# Substitutions in a nanobody against a PqqD family protein

Target, a PqqD family protein from Pseudomonadota: MLELSTVVKRSSQQVACNLNDEVALLHLDSALYFGLQGVGAQIWSGLEEPRSVADICNDIVRDFDVAPAECRTDVIKFLASLQEAGLIEAVV

Starting binder, a 122-residue nanobody (VHH): ELQLVESGGGLVQAGGSLTVSCAASGFTNSPDLTGWSRQAPGKERELVAGIDIGGGIDYADTVKGRFTISRDNAKNTLYLQMNSLKPEDTAMYYCARKDLISRRTPLGIWYWGQGTQVTVSG

Predicted starting complex, target first:
Amino acid sequence: MLELSTVVKRSSQQVACNLNDEVALLHLDSALYFGLQGVGAQIWSGLEEPRSVADICNDIVRDFDVAPAECRTDVIKFLASLQEAGLIEAVV
Amino acid sequence: ELQLVESGGGLVQAGGSLTVSCAASGFTNSPDLTGWSRQAPGKERELVAGIDIGGGIDYADTVKGRFTISRDNAKNTLYLQMNSLKPEDTAMYYCARKDLISRRTPLGIWYWGQGTQVTVSG
Repeated sequence: MLELSTVVKRSSQQVACNLNDEVALLHLDSALYFGLQGVGAQIWSGLEEPRSVADICNDIVRDFDVAPAECRTDVIKFLASLQEAGLIEAVV
Repeated sequence: ELQLVESGGGLVQAGGSLTVSCAASGFTNSPDLTGWSRQAPGKERELVAGIDIGGGIDYADTVKGRFTISRDNAKNTLYLQMNSLKPEDTAMYYCARKDLISRRTPLGIWYWGQGTQVTVSG
């Protein structure tokens, strides 16, 4: 389970294409395509460098006017889904 | 490993029928939306048929009455039965799903596979 202090980074096993407000991703091993929009695309774009879950949440609360506790829950679920898909990794 | 694997494509004569299928694996939840899209050379990708989380089914006007979408949740498999096929149905057919993370925060992830080719001749 990802914690607020966990630092995540993009996996090397993907390629991404940014198109306006969307991100298309291809996972190189599975050859599965992914599409991120809105908040999800912004989270991905912010991971050009490794970032903590807390910092990701703070940016989203600031930019999308959502309640902090609900934001943390949703962002953690989203990042966990990306991790399960092999698109991000925890920095240990 | 998350996978969406389309199969069942091929060459078929106009007026013929074909069923394509999509096997999903590694997903722990039912999708909020699942369906089929297609892309012909030089054209934009078109949503053909979809099933929402409530079981509501919708079709593109170009395929209504000819195509039937269905799913077998026990097998994690989505189907598209295509009847009365026309040359303009020629395309790569992609299985797609969308998972919403939350209704409170607008987060969602689309997934799609590599597709299966359907070619309608004559």

The site on the target comprised a strand, Ala31 to Leu36, and a neighbouring helical surface bearing nonpolar Val39 and Phe78, acidic Glu70 and Asp74, and basic Lys77. In the starting design, the binder's CDR3 loop lay across the helical surface, while the backbone of its Trp110 and Trp112 hydrogen-bonded to the strand. Residues are numbered sequentially along each chain, without an antibody scheme.

All structures and binding effects described here were computed, not measured in a laboratory. Each mutant was made from, and compared with, the best design at that point, called the parent.

1. Ile101→Gln reduced predicted binding. In the parent, this CDR3 isoleucine rested against target Asp74, Lys77 and Phe78. The mutant could not be placed reliably on the target, so its contacts were unknown, but a polar amide was probably a poorer neighbour for the phenylalanine ring. The starting design remained the parent.

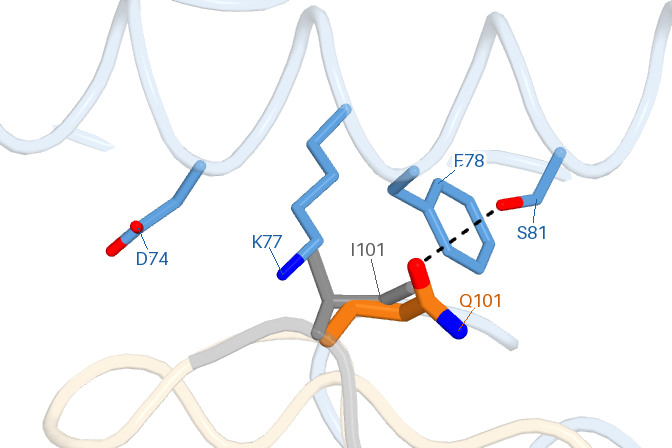
Ile101→Gln, with the old side chain in gray, the new one in orange, and target Asp74, Lys77, Phe78 and Ser81 in blue. These views use one predicted model apiece and draw its polar contacts as dashes; the discussion ignores those that don't recur across predictions.

2. Carrying Trp110→Thr, the binder was predicted to bind less well than the parent. Trp110 had lain against target Gly35 and formed a backbone hydrogen bond with it; the mutant gave no dependable complex. Threonine has the same backbone groups, which suggested that the large ring mattered, perhaps by covering the surface a glycine leaves open. Tryptophan was retained.

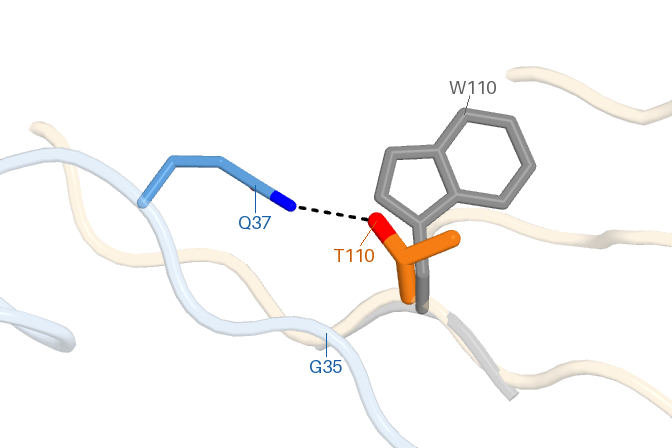
Trp110→Thr beside target Gly35 and Gln37.

3. Asp58→Thr and Thr105→Val together made the binder a better predicted partner for the target. Binder position 58, in CDR2, had no lasting contact before or after. Position 105 gave up a hydrogen bond to target Asp74, stayed against Val39 and reached Ile60. Binder Pro106 also met target Phe64, while binder Ile101 left target Asp74. Valine has a methyl in place of threonine's hydroxyl and may have suited these nonpolar neighbours, but neither substitution was tested alone. This mutant became the parent.

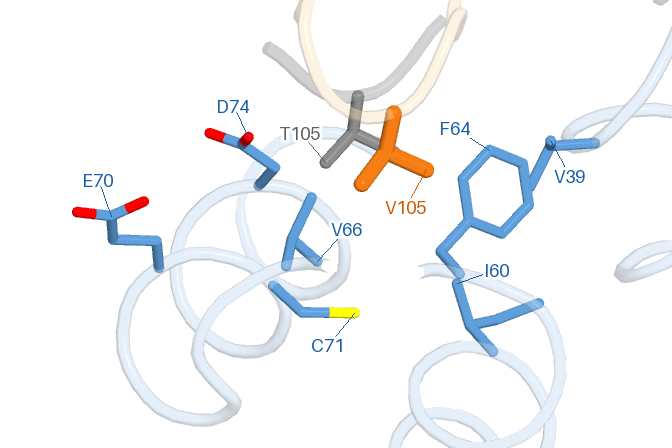
Thr105→Val among target Val39, Ile60, Phe64, Val66 and Asp74.

4. Ile101→Lys with Pro106→Gln left predicted binding essentially as it was. The lysine kept isoleucine's contact with target Phe78, lost Lys77 and hydrogen-bonded to Ser81. The glutamine made no steady contact where proline had touched target Val39 and Phe64. Both substitutions may have been neutral, or one may have offset the other. Neither was carried forward.

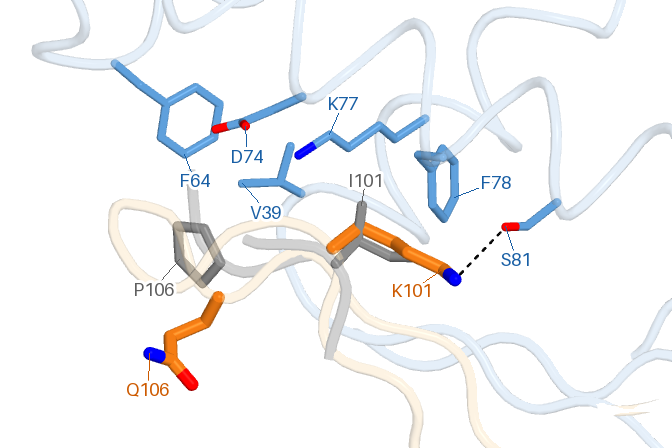
Ile101→Lys and Pro106→Gln with target Val39, Phe64, Lys77, Phe78 and Ser81.

5. With Pro106→Trp and Leu107→Phe, the binder was impaired in modelled binding. Position 106 kept target Val39 and exchanged Phe64 for Ile60 and Asp74. The new phenylalanine touched target Val39, Asp74 and Phe78, as leucine had, and binder Ile101 regained Asp74. These contacts did not explain the decline, though adjacent aromatic rings may have crowded the loop. The parent was kept.

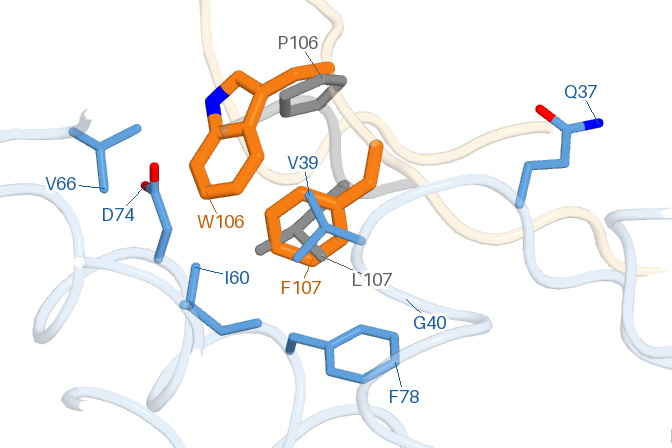
Pro106→Trp and Leu107→Phe with target Val39, Ile60, Asp74 and Phe78.

6. Ser102→Asn made the binder bind far worse in the prediction. Serine had sat against target Asp74 and hydrogen-bonded to it, and no trustworthy arrangement emerged for the mutant. Asparagine can also donate a hydrogen bond, so the likely difficulty was fitting its longer side chain where a small hydroxyl had met the carboxylate. Serine stayed.

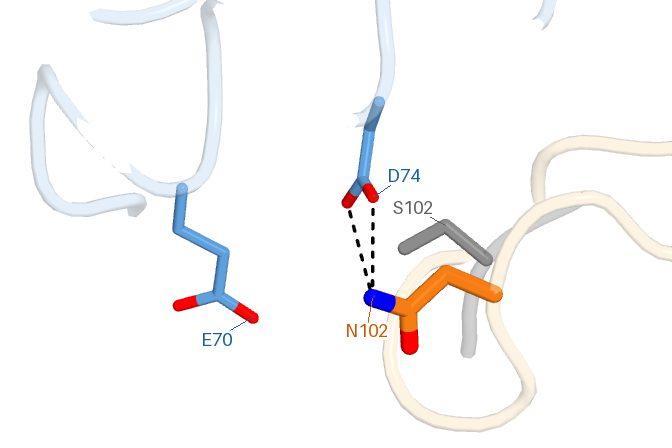
Ser102→Asn near target Glu70 and Asp74.

7. Lys98→Leu lowered computed binding. This CDR3 lysine had only grazed target Gln37. Leucine made no persistent contact, and binder Pro106 lost its contact with target Phe64. A decline from so peripheral a position suggested that the lysine helped set the shape of the loop. The substitution was dropped.

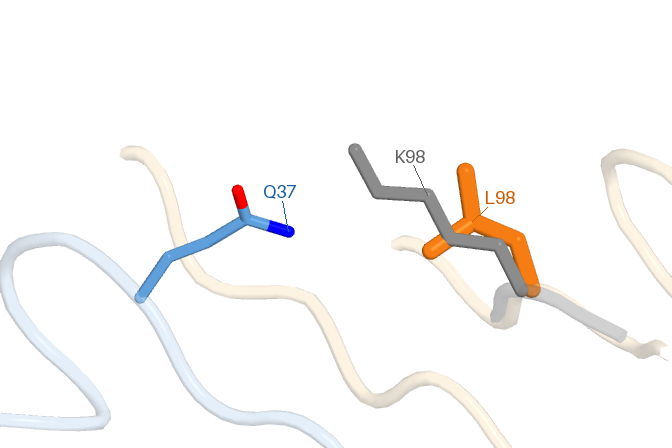
Lys98→Leu with target Gln37.

8. Carrying Pro106→Gly, the binder was greatly improved in predicted binding. Proline had leaned on target Val39 and Phe64, whereas glycine merely brushed Gln37 and Val39, so direct contact did not account for the gain. Proline restricts the backbone and glycine allows angles that other residues disfavour, which may have let the neighbouring CDR3 residues settle with less strain. This mutant became the parent.

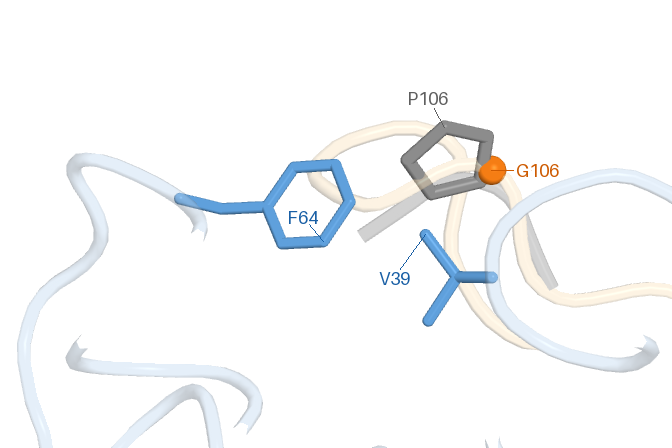
Pro106→Gly beside target Val39 and Phe64.

9. Ile101→Glu made the binder a poorer predicted partner. Glutamate preserved the contacts with target Lys77 and Phe78 and added a hydrogen bond to Ser81, but formed no salt bridge with the lysine. The cost of shielding a carboxylate from water beside an aromatic ring probably outweighed the new bond. Isoleucine was retained.

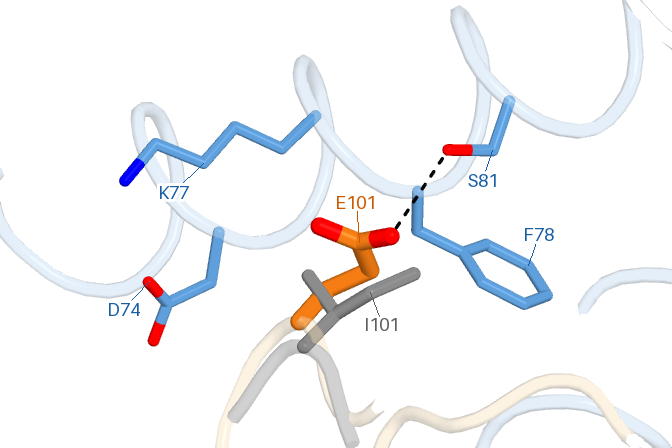
Ile101→Glu with target Asp74, Lys77, Phe78 and Ser81.

10. Gly106→Tyr with Ile109→Trp sharply reduced predicted binding. In the parent, the glycine had lightly touched target Gln37 and Val39, and the isoleucine had nestled against target Leu36 and Phe78. The mutant had no reliable placement. Both substitutions added considerable bulk, and this pair alone could not show which was responsible. Both were discarded.

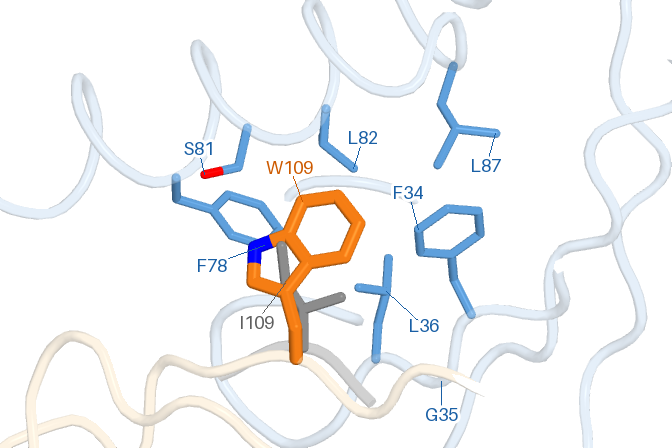
Ile109→Trp among target Phe34, Leu36, Phe78, Leu82 and Leu87.

11. With Leu33→Phe and Val105→Thr, the binder was about unchanged in modelled binding. Binder position 33, in CDR1, made no steady contact in either form. Val105, which in this parent rested on target Val66, gave way to a threonine that only skimmed Val39 and Val66. Target Asp74 gained a contact with binder Ile101 and lost its salt bridge with binder Arg104. Restoring threonine at little apparent cost cautioned against crediting valine alone for mutant 3. The parent stood.

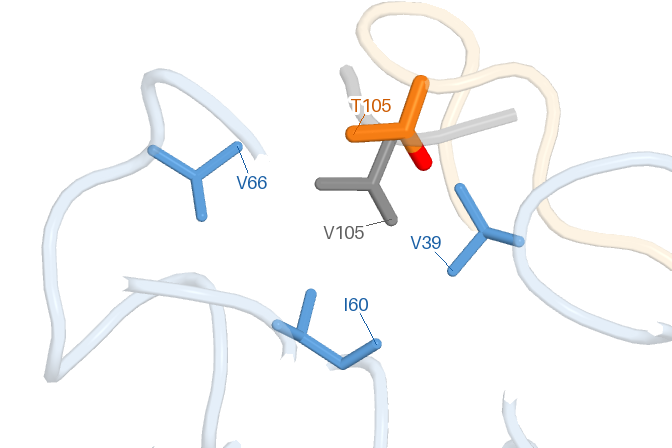
Val105→Thr beside target Val39, Ile60 and Val66.

12. Ile109→Trp on its own made predicted binding far worse. Isoleucine had fitted against target Leu36 and Phe78, and with tryptophan there was again no credible complex. This substitution was therefore enough to cause a loss like that of mutant 10, leaving the effect of the tyrosine there unresolved. The hydrophobic recess was probably too small for an indole ring. Isoleucine stayed.

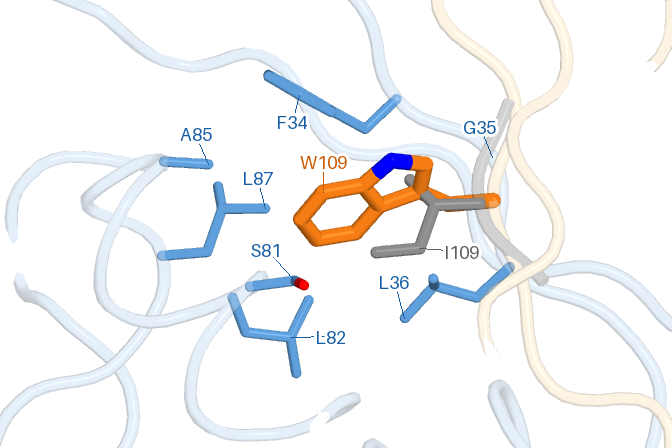
Ile109→Trp with target Phe34, Leu36, Leu82, Ala85 and Leu87.

13. Ile109→Leu left computed binding much as it was. Leucine kept target Leu36 and traded Phe78 for Phe34 and Leu82, while binder Val105 lost target Val66. The recess apparently accepted an aliphatic side chain of the same size with different branching, in keeping with a size limit at this position. The substitution was not adopted.

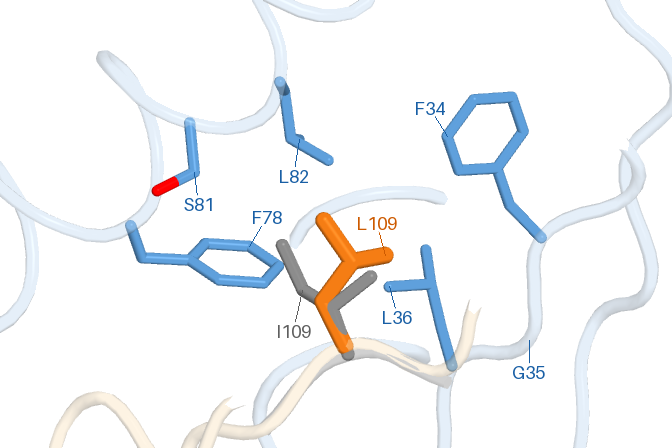
Ile109→Leu among target Phe34, Leu36, Phe78 and Leu82.

14. Carrying Ile101→Asn, the binder was weaker than the parent in predicted binding. Asparagine still touched target Lys77 and Phe78, but the salt bridge between binder Arg104 and target Asp74 disappeared. Glutamine, glutamate and asparagine had each fared worse here, pointing to a preference for a nonpolar side chain. Lysine had been tolerated, perhaps through its long hydrocarbon stem or because binder Pro106 was replaced at the same time. The parent was kept.

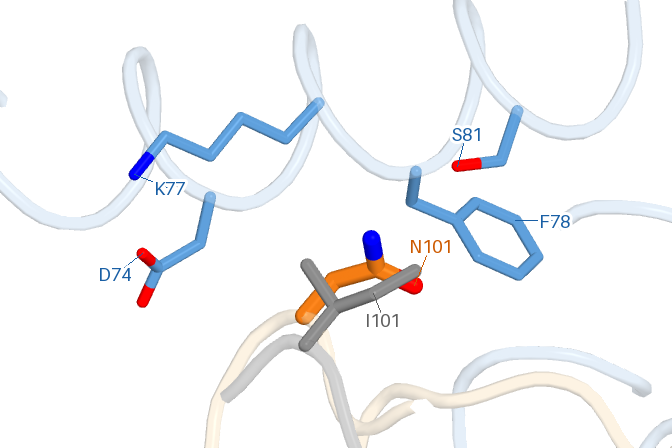
Ile101→Asn near target Asp74, Lys77, Phe78 and Ser81.

15. Asn29→Gly and Val105→Thr made little difference to how well the binder was expected to bind. Binder position 29, in CDR1, had no stable contact either way, and threonine again replaced valine's contact with target Val66 by glancing ones with Val39 and Val66. Binder Ile101 picked up target Asp74, while binder Arg104 lost both its salt bridge to that residue and its contact with target Glu70. As in mutant 11, the salt bridge appeared dispensable or compensated. Neither substitution was kept.

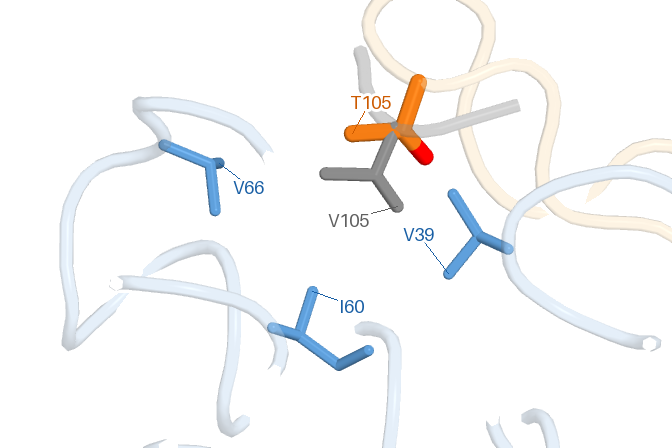
Val105→Thr with target Val39, Ile60 and Val66.

16. Leu107→Gly cut predicted binding severely. Leucine had spanned target Val39, Asp74, Val75 and Phe78, and without it the binder could not be positioned with confidence. Removing the side chain presumably left this largely hydrophobic patch unfilled. Glycine had helped at adjacent position 106, but here the side chain seemed to serve as an anchor. Leucine was retained.

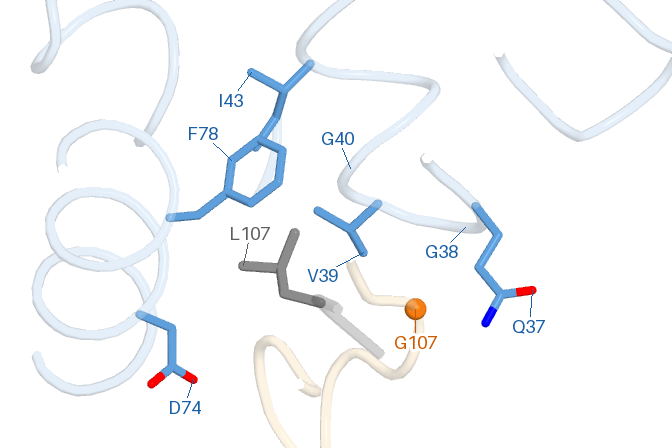
Leu107→Gly among target Val39, Gly40, Ile43, Asp74 and Phe78.

17. With Gly108→Ser, the binder was improved over the parent in modelled binding. Glycine had made faint contact with target Gly35, Leu36 and Phe78; serine kept these and also brushed Gln37. So small a change did not clearly explain the gain. Serine may have steadied the loop or offered the glutamine a compatible polar neighbour, although no hydrogen bond to the target was seen. The substitution was carried forward.

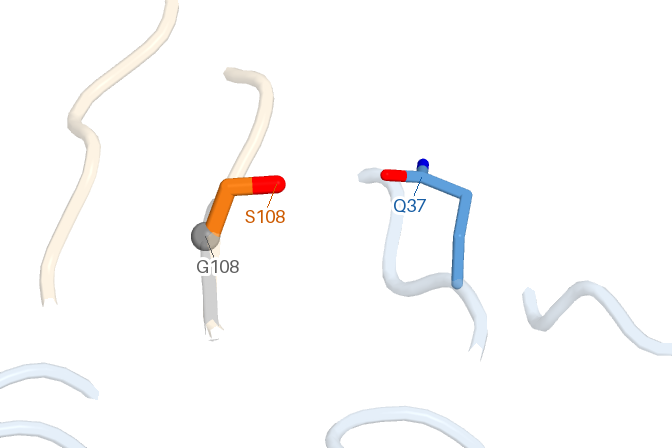
Gly108→Ser beside target Gln37.

The best design overall was mutant 17, which carried Asp58→Thr, Thr105→Val, Pro106→Gly and Gly108→Ser. It was predicted to bind far better than the starting design, and its interface was modelled with confidence.

Final sequence: ELQLVESGGGLVQAGGSLTVSCAASGFTNSPDLTGWSRQAPGKERELVAGIDIGGGITYADTVKGRFTISRDNAKNTLYLQMNSLKPEDTAMYYCARKDLISRRVGLSIWYWGQGTQVTVSG

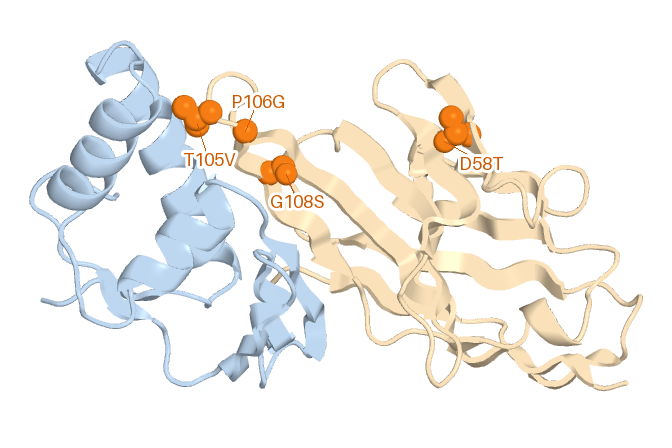
The whole final complex, with the target in pale blue, the binder in pale orange and the side chains that differ from the start as orange spheres.

Against this target, the predictions favoured a CDR3 that gathered medium-sized aliphatic side chains around target Phe78: isoleucine at binder position 101, leucine at 107, and isoleucine or leucine at 109. They also favoured the small hydroxyl of binder Ser102 facing target Asp74, and binder Trp110 over target Gly35. Binder Trp112 continued the backbone pairing at target Tyr33 but was never varied. Binder Arg104 formed salt bridges with target Glu70 and Asp74 in the final design, although the Asp74 bridge had been lost in some mutants without evident cost.

Between these anchors, the predictions preferred glycine to proline at binder position 106 and serine to glycine at 108, while 105 appeared to accept valine or threonine. They disfavoured an amide or acid at 101, asparagine at 102, leucine at 98, threonine at 110, paired aromatics at 106 and 107, loss of the side chain at 107, and tryptophan at 109.